Nanobody substitutions at the BRPF3 bromodomain

A site built from loops and helices, with aromatic, aliphatic and charged side chains close together, asks a binder to cover nonpolar surface without stranding polar groups away from water. Here that site lies on the bromodomain of human Bromodomain and PHD finger-containing protein 3 (BRPF3), and the binder is a nanobody. All structures and binding outcomes described here are computed predictions, not measurements.

The target sequence is: LELMPFNVLLRTTLDLLQEKDPAHIFAEPVNLSEVPDYLEFISKPMDFSTMRRKLESHLYRTLEEFEEDFNLIVTNCMKYNAKDTIFHRAAVRLRDLGGAILRHA

The starting nanobody is: QLQLVESGGGLVQAGGSMRLSCAASGTIIRAVVGWHRQAPGKQRELVARILGDLAEYDDSVKGRFTISRDNTKNTVYLQMNSLKVEDTAVYYCAALFIWDGRLRDEFDYWGQGTQVTVSS

Folding the sequences together gives this model.
Amino acid sequence: LELMPFNVLLRTTLDLLQEKDPAHIFAEPVNLSEVPDYLEFISKPMDFSTMRRKLESHLYRTLEEFEEDFNLIVTNCMKYNAKDTIFHRAAVRLRDLGGAILRHA
Amino acid sequence: QLQLVESGGGLVQAGGSMRLSCAASGTIIRAVVGWHRQAPGKQRELVARILGDLAEYDDSVKGRFTISRDNTKNTVYLQMNSLKVEDTAVYYCAALFIWDGRLRDEFDYWGQGTQVTVSS
Repeated sequence: LELMPFNVLLRTTLDLLQEKDPAHIFAEPVNLSEVPDYLEFISKPMDFSTMRRKLESHLYRTLEEFEEDFNLIVTNCMKYNAKDTIFHRAAVRLRDLGGAILRHA
Repeated sequence: QLQLVESGGGLVQAGGSMRLSCAASGTIIRAVVGWHRQAPGKQRELVARILGDLAEYDDSVKGRFTISRDNTKNTVYLQMNSLKVEDTAVYYCAALFIWDGRLRDEFDYWGQGTQVTVSS
């Protein structure tokens, strides 16, 4: 098997992960004007657009760094939103589907 | 301002089927869309809601009702099967946009409702 270039692997993986967010909940940063208390709970915001910018700027040196940012997307949502909310459940679904994708990368 | 228009209601025999449609005047891809109903003398209740392709149902309709969406038409559907007289109500479509990052039980936009009457 030929090795895939690292940034091609990451870009392909990011595309697959983002396909599991059909409502585009995680596409862009949380708007702090609309959610003014967000940073009281979340120390490092993350979203798919930020991950894509970091990827294209060659800021991911390892798969672990990439996975850490994806996990932030999920865990931030689960921390900020109560367990009985559809947003929390959407994050749980993304965590589970994304975990399967990452195990095969 | 988003407008929601329900259609598809009417009279149906118990055990029958009916599909309701909720047409939105703009994109609802980033919205939770819910179907609610209000029977005479009762409080309005959430029947089903959808976010993306994640659907959730009240226990009283699980297995009988299916919520779905067609993003190319900005439309959400409620397929109602095995209808019972107890399903008789005015059915309302409602939407809540998700850009503020909070989940609330109250929807921001409401349709005018469509009557569903199930006869025995």

Numbering runs sequentially along each chain and follows no antibody scheme. Each variant is compared with its parent, the best design up to that point. Substitutions are always in the binder.

The predicted affinity of the G52W variant, set against the parent, comes out even. An indole replaces glycine in CDR2, but neither design has a reliable bound position from which to read contacts.

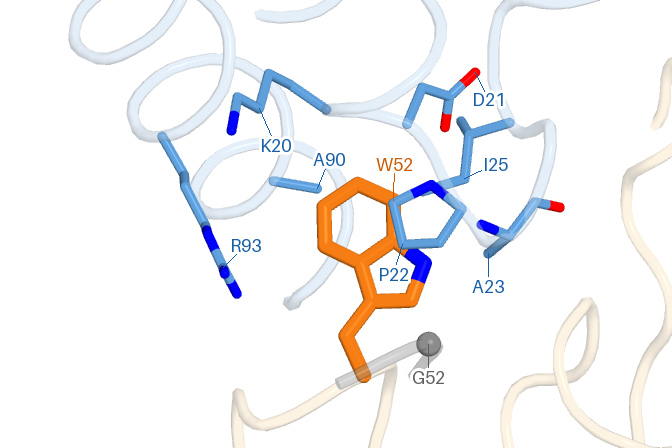
G52W near target P22, A23, I25 and R93, with the old side chain gray, the new one orange and target residues blue. Throughout, dashed lines are the polar contacts of just the one model drawn; the description keeps to bonds found in a majority of the models.

L54T+W99E moves predicted binding in neither direction. Trading hydrophobic side chains in CDR2 and CDR3 for a polar and an acidic one leaves the nanobody's placement uncertain.

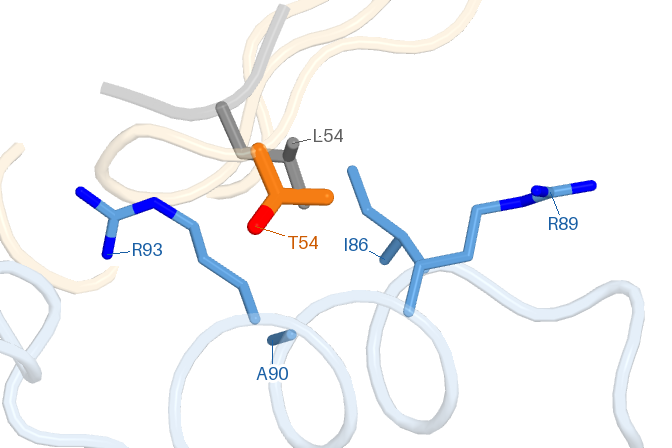
L54T with target I86, R89, A90 and R93.

The outcome of W99N for modelled engagement of the target is essentially no change. A small amide replaces the CDR3 indole, and the binding mode stays unresolved.

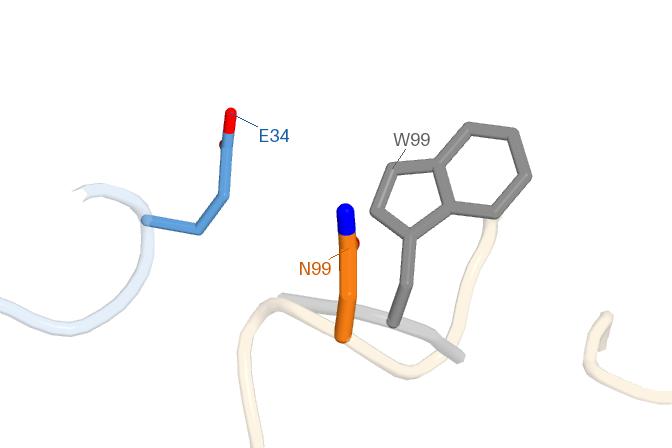
W99N with target E34.

A31I+W99P is expected to leave binding about the same. Neither the parent nor this variant, with a bulkier CDR1 residue and a backbone-restricting proline in CDR3, settles convincingly on the target.

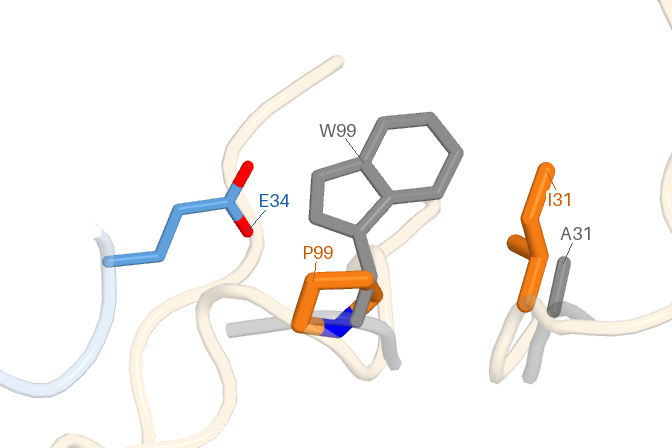
A31I+W99P with target E34.

Where L51W is made, predicted affinity slips. The indole may be too large for this CDR2 position, although no dependable contacts exist to show it.

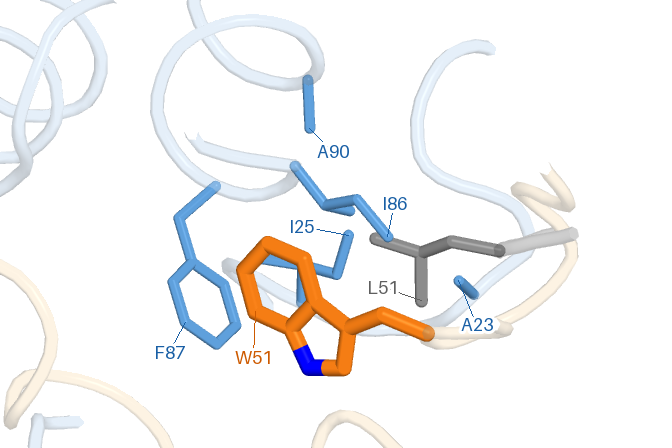
L51W with target A23, I25, I86 and F87.

The computed affinity of the E56W variant comes out behind the parent's. CDR2 gives up a negative charge for a large aromatic group, and with both placements uncertain, either change could be responsible.

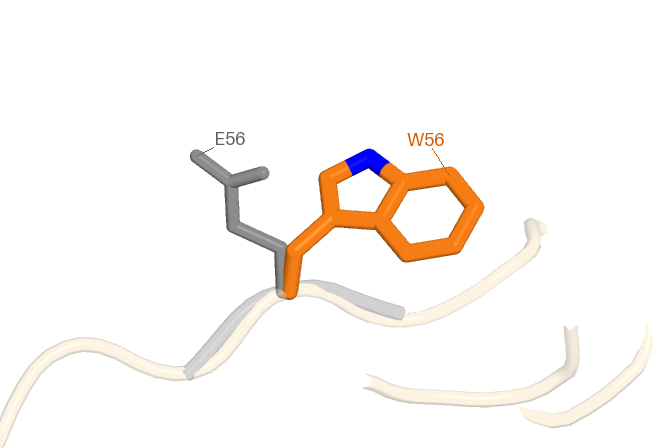
E56W, with the old binder laid onto the new pose.

G52F+L103H pushes predicted binding downward. Rings enter CDR2 and CDR3 together, and there is no trustworthy interface to show which is at fault.

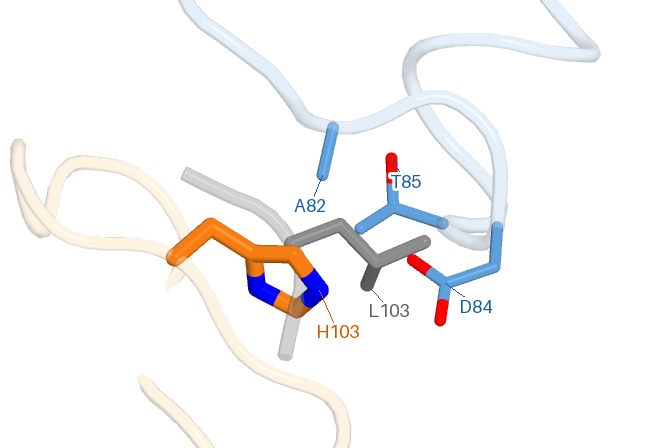
L103H with target A82, D84 and T85, the old binder overlaid on the new pose.

The outcome of R30M for modelled engagement is a loss. Methionine keeps a long side chain in CDR1 but removes its positive charge, which may therefore matter, though the contacts remain undefined. The starting design is still the parent.

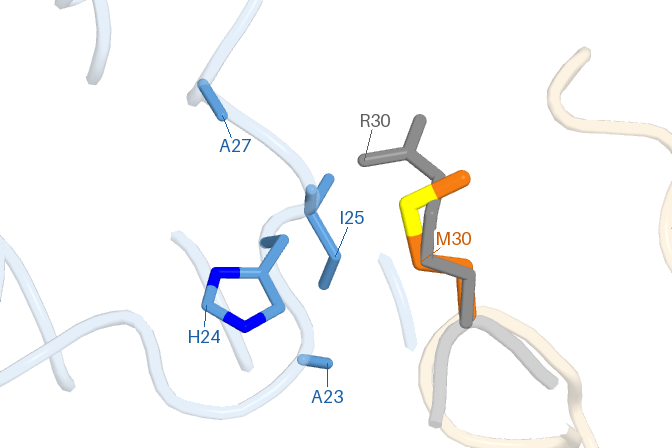
R30M with target A23, H24, I25 and A27.

G101R+D105E is predicted to strengthen binding, and the variant becomes the parent. With these CDR3 substitutions, the previously unplaced nanobody adopts a defined binding mode. Binder R101 lightly brushes target I25, V30, V35, Y80 and N81. Binder E105, a methylene longer than aspartate, rests against target T85 and I86 and hydrogen-bonds to the I86 backbone. This comparison alone cannot divide the credit.

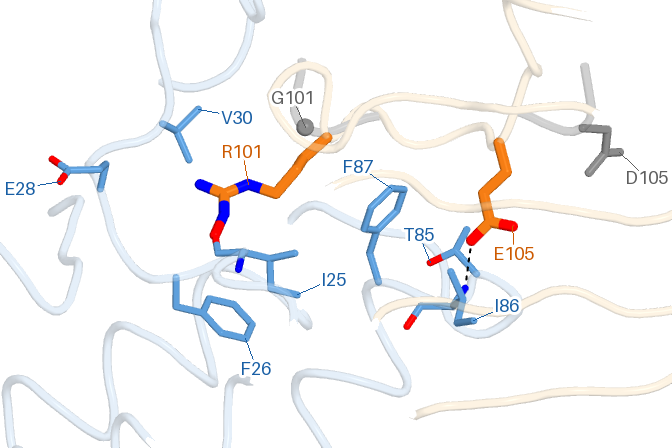
G101R+D105E with target I25, V30, T85 and I86.

Where I29L+R102Y is made, predicted affinity is preserved. In CDR1, residue 29 goes from grazing target A23 to lying against H24, while in CDR3, residue 102 goes from grazing target Y80 to lying against F41. Binder D53 gains contact with target P22, and binder D100 with target T85 and F87. However, binder R30 and L96 lose their packing against target H24 and F87, respectively, and binder R49 loses a hydrogen bond to the target D84 backbone. Gains and losses appear to cancel, and the parent stays.

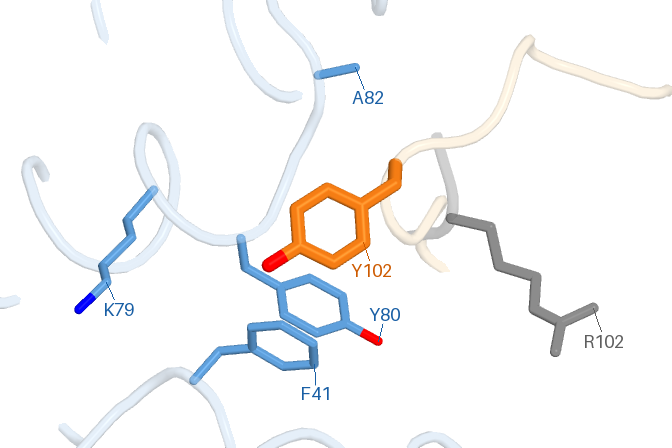
R102Y with target F41, K79 and Y80, the old binder overlaid on the new pose.

The predicted affinity of the D53W variant falls behind the parent's. In CDR2, D53 forms a salt bridge with R93 on a target helix. Tryptophan cannot replace that pairing, which plausibly explains why the bound position becomes uncertain.

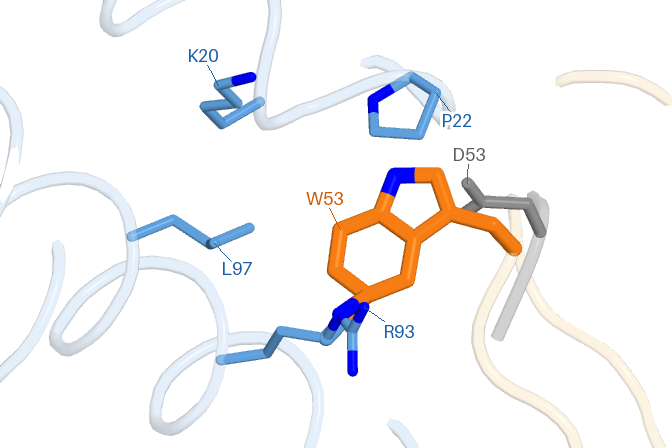
D53W with target K20, P22, R93 and L97.

L51T drives modelled binding down. Binder L51 sits against a nonpolar patch formed by target A23, I25, I86 and F87, whereas the threonine variant has no reliable placement. A shorter side chain bearing a hydroxyl probably covers this patch poorly.

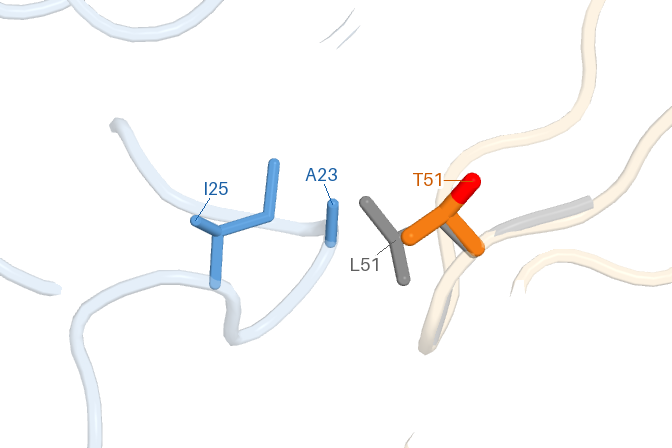
L51T with target A23 and I25, the old binder overlaid on the new pose.

The outcome of W99K for predicted engagement is no appreciable change. In this parent, W99 only skims target V35, and lysine likewise skims E34 and V35, so there seems little to lose. Binder I98 gains packing against target A23, while binder D100 comes near the like charge of target E34. Tryptophan is retained.

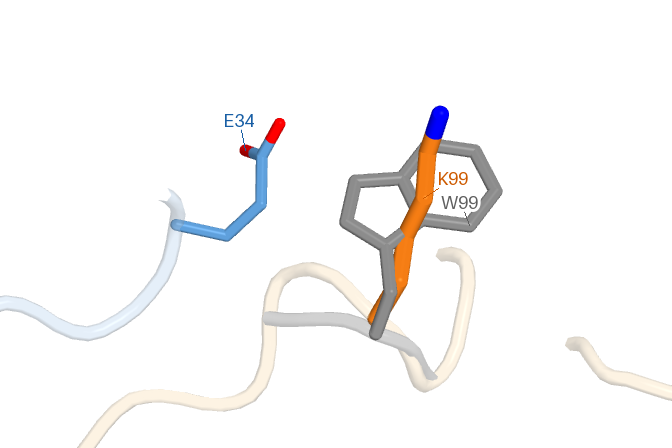
W99K with target E34.

E105D is expected to leave binding unchanged. Returning to aspartate gives up the contacts with target T85 and I86, and binder L96 loses its packing against target F87. In exchange, binder D100 meets F87, and binder R101 and R102 hydrogen-bond to the backbone of target E34 and K79, respectively. This variant differs from the start only by G101R, which suggests that arginine supplies most of the earlier gain. The parent keeps E105.

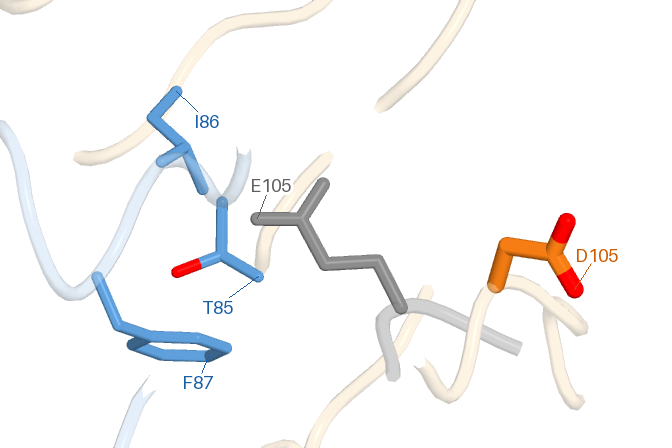
E105D with target T85, I86 and F87.

Where L103G is made, predicted affinity climbs, and the substitution is carried forward. This CDR3 leucine makes only glancing contact with target N81, A82 and T85, as glycine does with A82, D84 and T85. The gains lie nearby: binder D100 now packs against target T85 and F87, and binder R101 hydrogen-bonds to the target Y80 backbone. Binder R49 loses its hydrogen bond to target D84, and binder E105 its hydrogen bond and packing with target I86. Glycine's small size and backbone freedom may let CDR3 seat well enough to outweigh those losses.

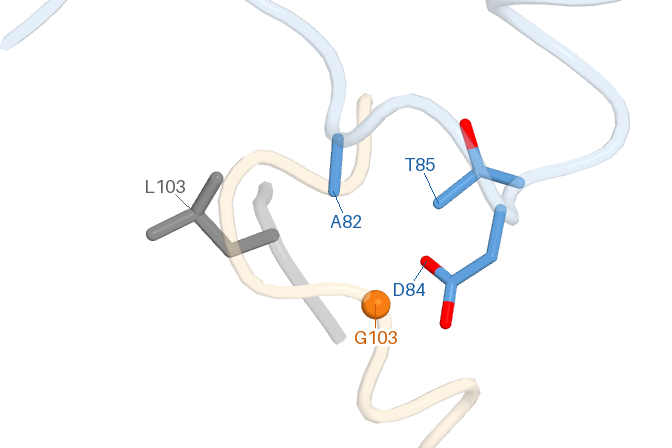
L103G with target A82, D84 and T85, the old binder overlaid on the new pose.

The computed affinity of the I98V variant comes out far ahead, making it the parent. Valine is one carbon smaller than isoleucine, and both make only marginal contact with target E34 and F87. The contacts do not explain so large a gain, although an effect on the shape of CDR3 is possible.

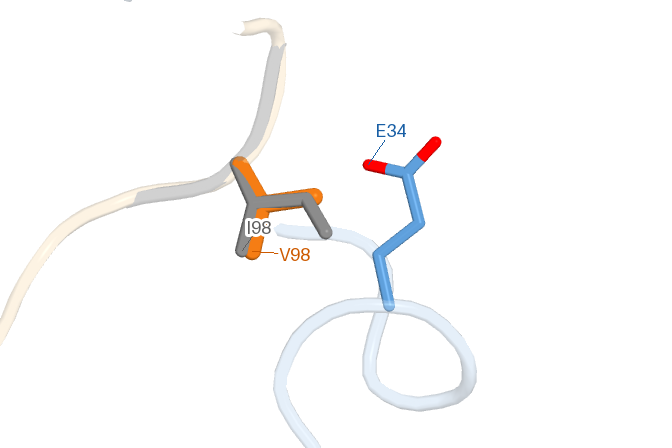
I98V with target E34.

L51R+E56Y pushes predicted binding sharply downward, and the defined binding mode disappears. Arginine puts a charge where leucine covered target A23, I25, I86 and F87. Tyrosine replaces a glutamate that lay against target I86 and R89 and formed a salt bridge with R89. Either CDR2 change could be costly, and their effects cannot be separated.

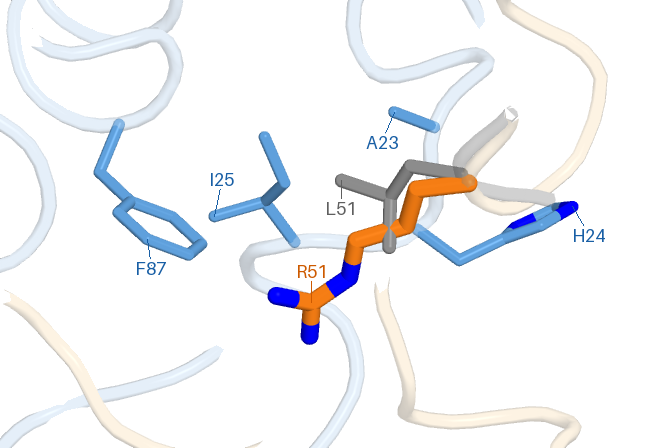
L51R with target A23, H24, I25 and F87, the old binder overlaid on the new pose.

The outcome of L51I for modelled engagement is a large loss. Isoleucine still meets target I25, I86 and F87 but no longer A23. Binder L54 trades target R89 for R93, binder E56 loses packing against target I86, and the backbone hydrogen bond between binder D100 and target A82 breaks. New contacts from binder R49 to target D84 and T85 do not compensate. Since the two residues are isomers, shape is the likely cause: branching nearer the backbone may shift how the nanobody sits.

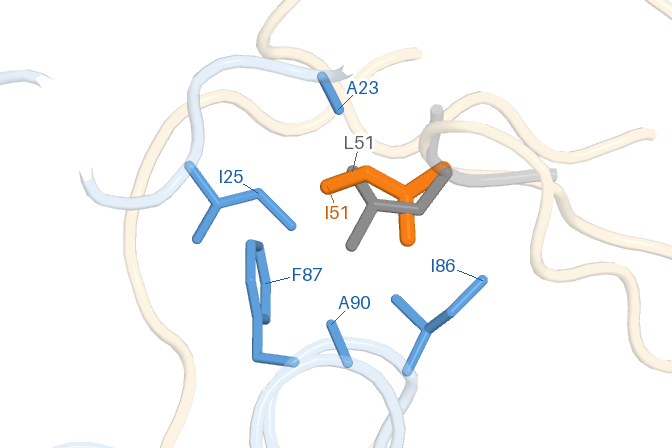
L51I with target A23, I25, I86, F87 and A90.

The best design overall carries I98V+G101R+L103G+D105E. It is predicted to bind far better than the start, with a confidently modelled interface. Its sequence is: QLQLVESGGGLVQAGGSMRLSCAASGTIIRAVVGWHRQAPGKQRELVARILGDLAEYDDSVKGRFTISRDNTKNTVYLQMNSLKVEDTAVYYCAALFVWDRRGREEFDYWGQGTQVTVSS

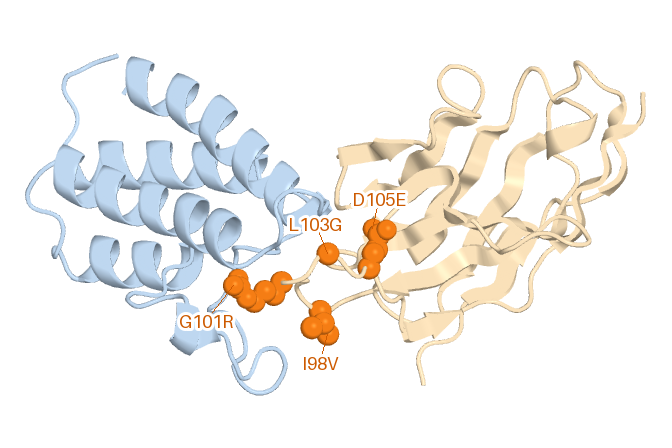
The whole final complex, with the target pale blue, the binder pale orange and side chains that differ from the start as orange spheres.

The predictions favor a binder that covers the nonpolar surface around target I86 and F87 and pairs the charges beside it. Binder position 51 is best served by leucine, since tryptophan, threonine and even isoleucine each do worse. Binder V32 and L54 extend that hydrophobic cover, and binder I29 rests on target H24. Acidic side chains at binder positions 53 and 56 pair with target R93 and R89, respectively, and binder R30 pairs with target E34. Every variant that removes one of these charges is predicted to bind less well.

In CDR3 of the final model, W99 lies among target F26, V30, Y38, C77, Y80, N81 and F87. That setting suits a large aromatic residue, but the evidence is structural only, because replacements were neutral in earlier parents where W99 was unplaced or peripheral. Binder D100 and R101 both form backbone hydrogen bonds with target A82, and R101 also lies against target F41 and Y80. The predictions favor arginine at 101, valine at 98 and glycine at 103, while either acid serves at 105 in the parent tested. They disfavor changing the size, branching or polarity of binder L51, and trading the salt-bridging residues for hydrophobic ones.